# A minibinder against the chemotaxis protein CheW

Target, CheW from Bacteroidota: MSSQQEALSSSLEELKKEASSPQKEGKQNSGERSQLIVFKLAGEEYALPIDQVKEVVLTPRLAHVPHTPPYILGAANIRGSVIAIMDLEHKFQLSDRIVDVKVQEHYSLVIENEKFKVGVLVKEVPNTLSIEAEDIDDSKEVLQFSSLKEECVRGIAKVGDRMIILLDIIAMLEIDDASNAGI

Starting binder, 71 residues: SNESKKYYLYKAASQKIGHFLIHEPSEETEKAGEELLDYVLEVEENGLEDMDEEKIEKLAQKLDDALEKEQ

A model of the two together, with the target as the first chain:
Amino acid sequence: MSSQQEALSSSLEELKKEASSPQKEGKQNSGERSQLIVFKLAGEEYALPIDQVKEVVLTPRLAHVPHTPPYILGAANIRGSVIAIMDLEHKFQLSDRIVDVKVQEHYSLVIENEKFKVGVLVKEVPNTLSIEAEDIDDSKEVLQFSSLKEECVRGIAKVGDRMIILLDIIAMLEIDDASNAGI
Amino acid sequence: SNESKKYYLYKAASQKIGHFLIHEPSEETEKAGEELLDYVLEVEENGLEDMDEEKIEKLAQKLDDALEKEQ
């Protein structure tokens, strides 16, 4: 286990403890604030709510599973759980690449709730960001203007010169699940 | 055995694994899913002609049964 992975895991766990506690969340914000994990897909900045991310790991070796959607890179064993690793650049049609052969030099964001547990491939070390909720534009106009399907976009955060697209991976997975039910 | 039947069984099992891999399963479902996954990966390595039709059907049914209990 690399020292970089240990540092990422420790930092994320501290922030998750703060985000998941109403008392700790109140202590962290002087107003309504959102805690985000920020990463890049095809050179553009995207983010997830930190409470959707269980951990960040170096992507382990993948086993390819045939006849799965092409954005499923394969199966990985993370802490004893076998989960899919997804290539969002492919899923959102941000890249024409079919296979990313260097996944072991990349990171996976482990997304988990009661229903889903998946990894999302990110090519660089993600960063955390605390932002005022009022700086997130979740209007219908913004959601309809995104190049992504509106079901996957929670809003757009503008931080200085940065425009960060907030994703709703859980909503995305719910839609995919409904479309693929029954084989 | 028919090559078309083996192909359909293998494809169906693989797609079921894809669905399993994105969900947070119960312990029973996790065990059944991992057993099916292990066999699908074995078939991928060794070739479809060596696949045991009864084994993959049993493993796929075990996963189906576990998933039904969760619903």

## The site

Helix 1 of the starting binder lay along the target's V65–H67 loop, with binder Y7, Y10, K11, S14 and Q15 gathered around H67. Further along, binder L21 sat against target A75 and V82–A84. Binder L21, I22 and E24 made backbone hydrogen bonds to target A84, K117 and K115, respectively, and binder H23 hydrogen-bonded to target D177. From helix 2, E34 and L41 reached target V82 and A63.

All structures and outcomes here were computed by a structure prediction model, not measured, and real binding may differ. Each variant was a binder mutation made on the running best and compared with it.

## Helix 1 at target V65, D177 and H67

I17Y was a far poorer predicted binder. Binder I17 had rested against target V65, whereas the tyrosine variant could not be placed reliably. A large ring may fit badly at this small hydrophobic contact.

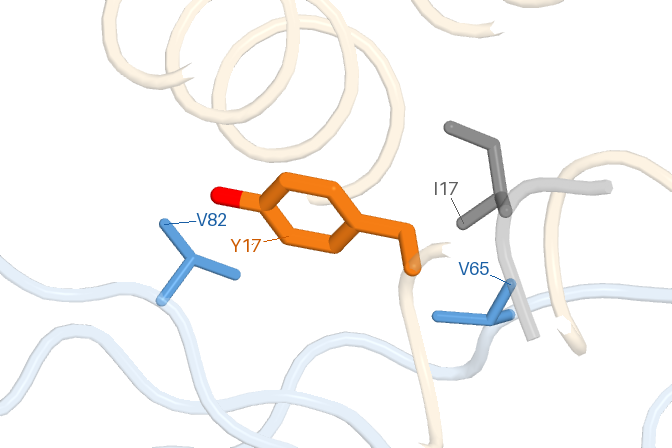
I17Y with target V65 and V82; in the close-ups the old side chain is gray, the new one orange and the target's residues blue. Dashes in these pictures mark polar contacts in a single prediction; the text counts only contacts that most of the models share.

With H19R, predicted binding was essentially unchanged. The histidine had only grazed target D177, while arginine formed a salt bridge with it and reached target N180 and A181. Binder I22 and H23 also gained contacts, and binder L41 lost target A63. The additions brought no net benefit, and H19 stayed.

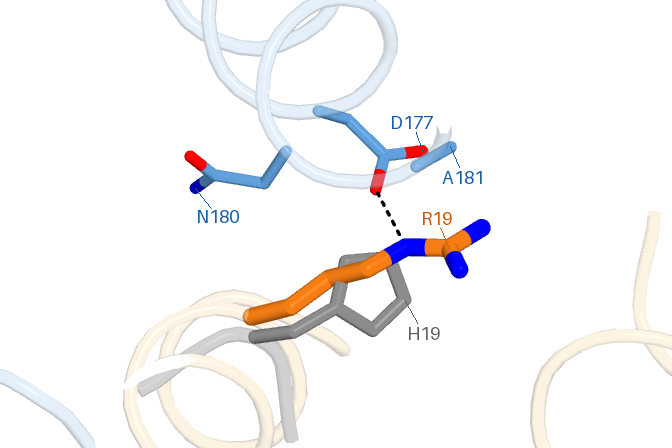
H19R with target D177, N180 and A181.

K11I came out far behind in the prediction. The lysine had lain against target H67, and with isoleucine the model found no dependable arrangement of the complex. A short, β-branched side chain may be unable to cover the histidine ring as lysine's long stem did.

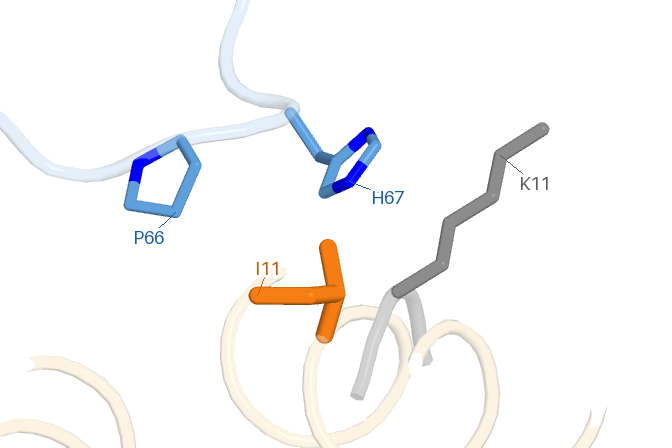
K11I, laid onto the earlier design's pose, with target P66 and H67.

## Helix 1 at the target's strands and V65

I22M left predicted binding about where it was. Methionine, like isoleucine, touched target V118 and kept the backbone hydrogen bond to target K117, a bond that does not directly involve the side chain. I22 was retained.

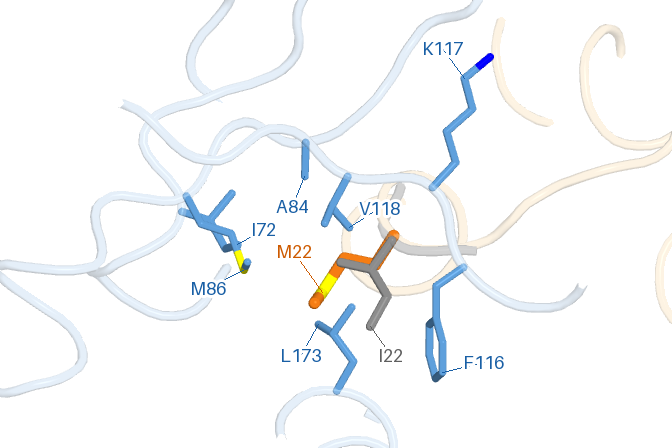
I22M with target residues including F116, K117 and V118.

L21Q was expected to be a much weaker binder. Leucine had nestled among target A75, V82, I83 and A84, and the glutamine variant had no trustworthy placement. Burying a polar amide in that hydrophobic patch was probably costly.

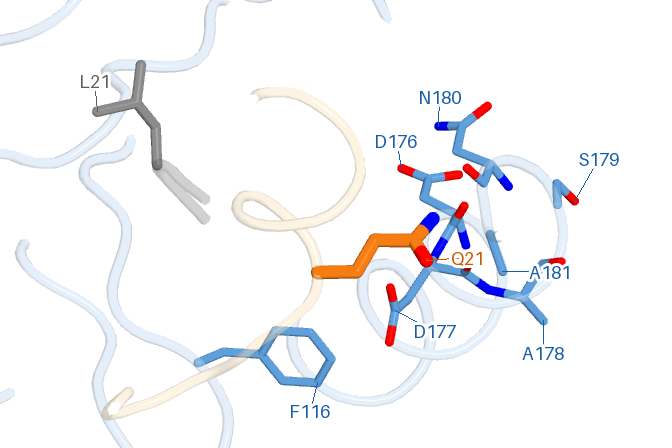
L21Q, laid onto the earlier design's pose, with target F116 and D176–A181.

Predicted binding was reduced by I17M, though less severely than by I17Y. Again the model could not settle on a binding mode. Methionine is hydrophobic too, so the result suggested that isoleucine's compact shape mattered against target V65.

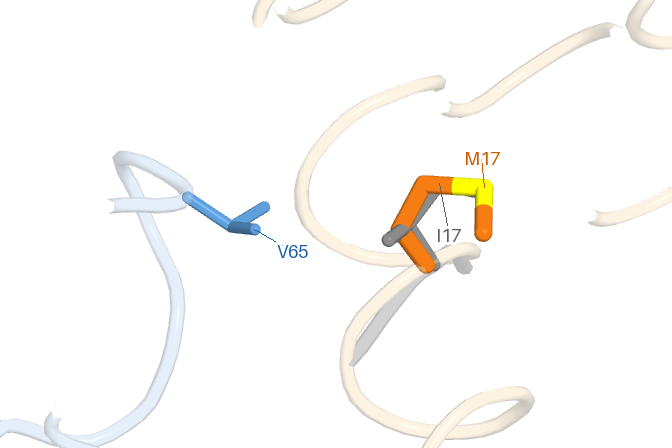
I17M with target V65.

L21S was a far poorer predicted binder, and its position on the target was uncertain. Serine is polar and too small to fill the space leucine had occupied. Together with L21Q, it pointed to a need for nonpolar bulk here. The starting design remained the running best.

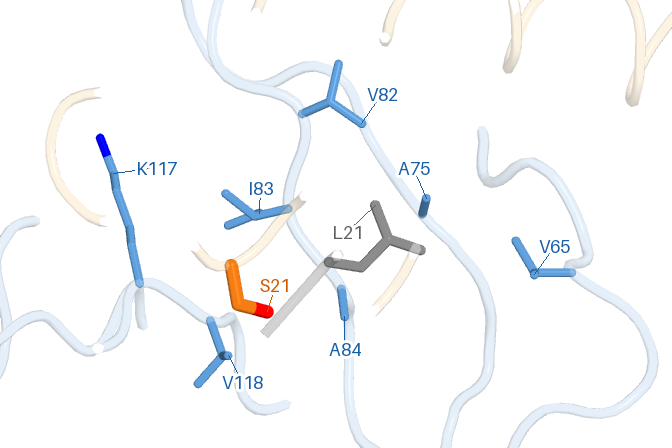
L21S with target residues including A75, V82, I83 and A84.

## Helix 1 at the target's H67–I72 loop

G18L came out far ahead in the prediction. Glycine, with no side chain, had scarcely reached target T68, whereas leucine lay against target T68, P69 and I72. It probably filled a vacant hydrophobic space, and it may also have steadied the helix, which glycine tends to loosen. Although binder E24 lost contact with target F116 and K117, this variant became the running best.

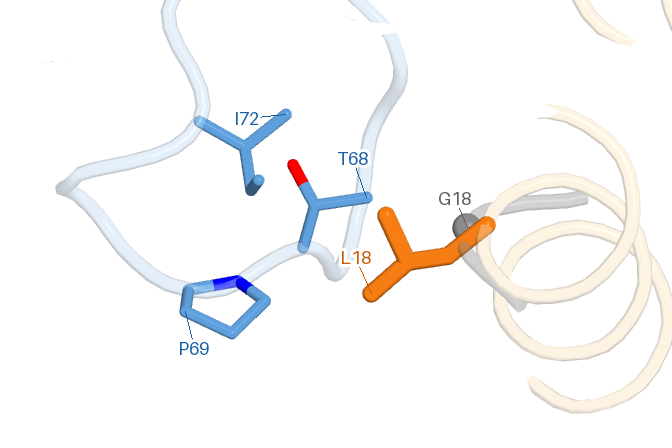
G18L with target T68, P69 and I72.

Q15Y sharply reduced predicted binding. In the running best, glutamine only brushed target H67, and the tyrosine variant gave no reliable complex. The ring may have crowded the interface, but so light an original contact did not explain the size of the loss.

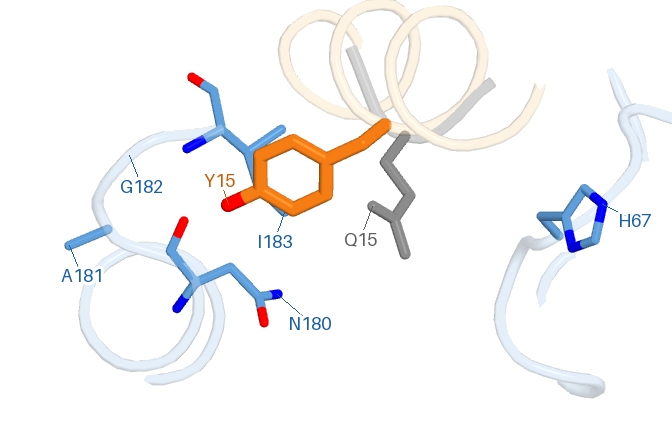
Q15Y, laid onto the earlier design's pose, with target H67 and N180–I183.

## The target's E112–K117 segment and D177

E24D was expected to be a weaker binder. Both acids at this binder loop position kept the backbone hydrogen bond to target K115, and both put a negative charge near target E112. The contacts therefore did not account for the drop, though the shorter aspartate may have less freedom to turn its charge away.

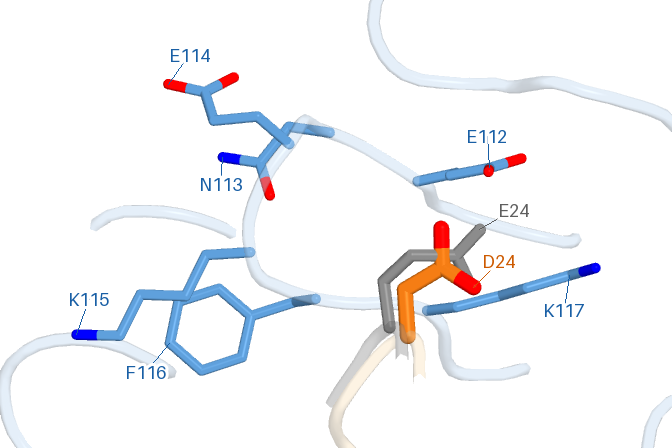
E24D with target E112–K117.

H19L fell far behind in the prediction. Histidine had been at the edge of contact with target D177, and leucine only skimmed target D177 and N180, so the contacts said little about why. Since arginine had been tolerated, these polar surroundings may call for a polar side chain. The running best still carried G18L alone.

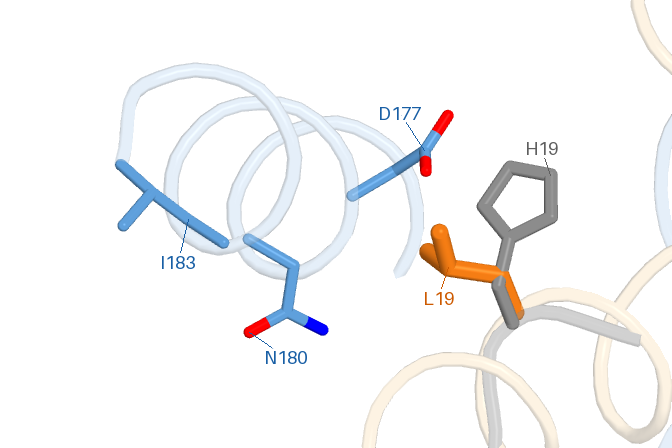
H19L with target D177, N180 and I183.

## Target H67 and the K115–V118 stretch

Y10L was a better predicted binder. Tyrosine had touched target P66 and H67, while leucine touched only H67, and binder S14 also lost its contact with H67. The contacts did not explain the gain; leucine may have let the helix seat more comfortably. The running best became Y10L/G18L.

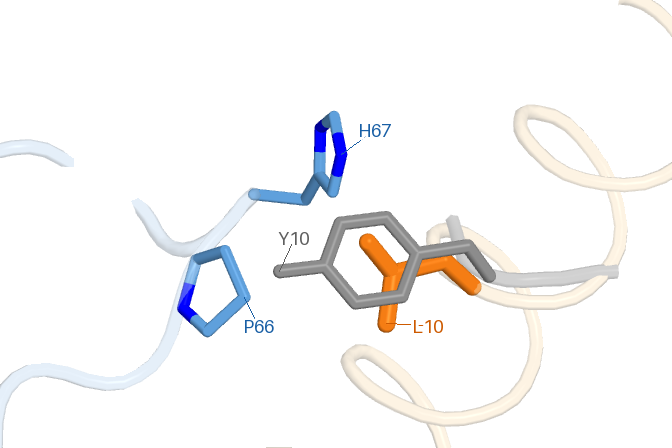
Y10L with target P66 and H67.

Predicted binding improved with E24V. Valine kept the backbone hydrogen bond to target K115, removed the negative charge beside target E112, and settled against target K115 and F116. Relief of repulsion and added nonpolar contact could both have helped, and aspartate had offered neither. E24V was carried forward.

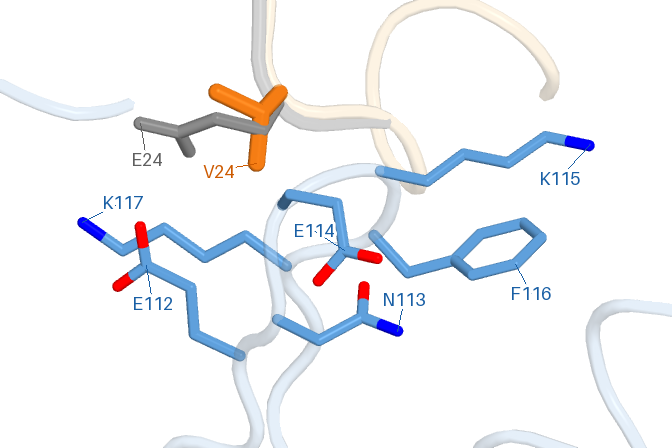
E24V with target E112–K117.

I22L made no appreciable difference to predicted binding. Leucine preserved the backbone hydrogen bond to target K117 and the contact with target V118. As with methionine, the position seemed to accept another hydrophobic side chain of similar size, and I22 stayed.

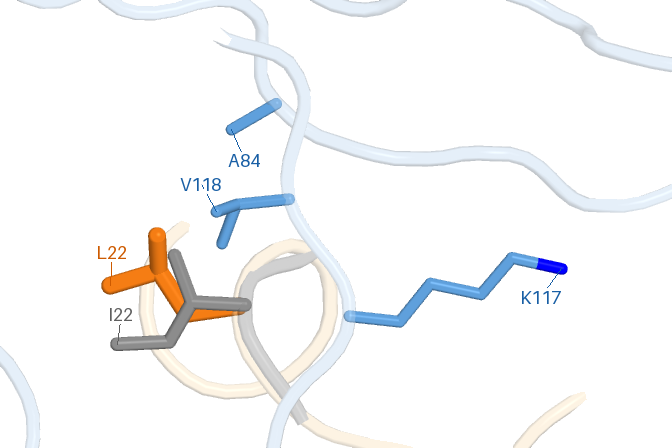
I22L with target A84, K117 and V118.

K11Y came out level with the running best in the prediction and was not kept. Tyrosine lay against target H67 just as lysine had, so a positive charge appeared unnecessary. Both can reach further than isoleucine, although K11I had been tested on the starting design.

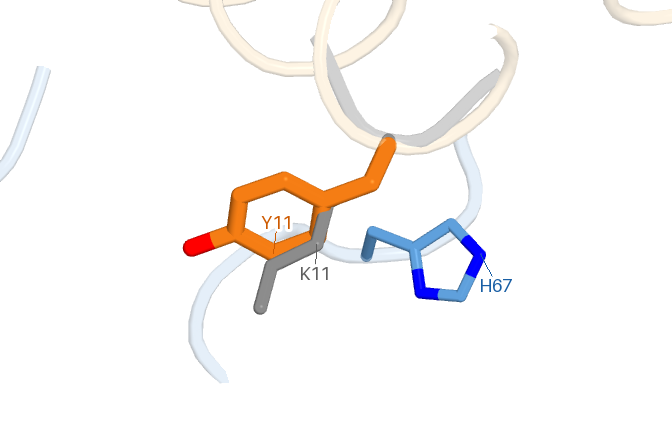
K11Y with target H67.

## The resulting complex

The best design overall was Y10L/G18L/E24V: SNESKKYYLLKAASQKILHFLIHVPSEETEKAGEELLDYVLEVEENGLEDMDEEKIEKLAQKLDDALEKEQ

It was a far better predicted binder than the start, and its interface was modelled with confidence. Binder S14 hydrogen-bonded to the backbone of target P66, and V40 and E44 of helix 2 also lay against that proline.

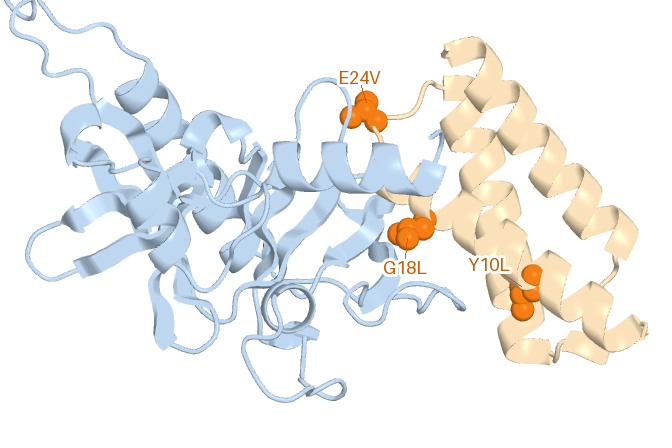
The whole final complex, with the target pale blue, the binder pale orange and the side chains that differ from the start as orange spheres.

## What CheW wants from a binder

The predictions favored a hydrophobic core on helix 1: isoleucine at binder position 17 against target V65, leucine at 18 against target T68, P69 and I72, and leucine at 21 against target A75 and V82–A84. Backbone hydrogen bonds from binder positions 21, 22 and 24 accompanied this core. Position 22 accepted isoleucine, leucine or methionine, while 24, near target E112, did best with uncharged valine.

Around target H67, the predictions preferred leucine to tyrosine at binder position 10 and allowed lysine or tyrosine at 11. Near target D177, binder position 19 took histidine or arginine, with no advantage from the salt bridge. They disfavored polar residues at binder position 21, acids at 24, glycine at 18, tyrosine or methionine at 17, isoleucine at 11, tyrosine at 15 and leucine at 19.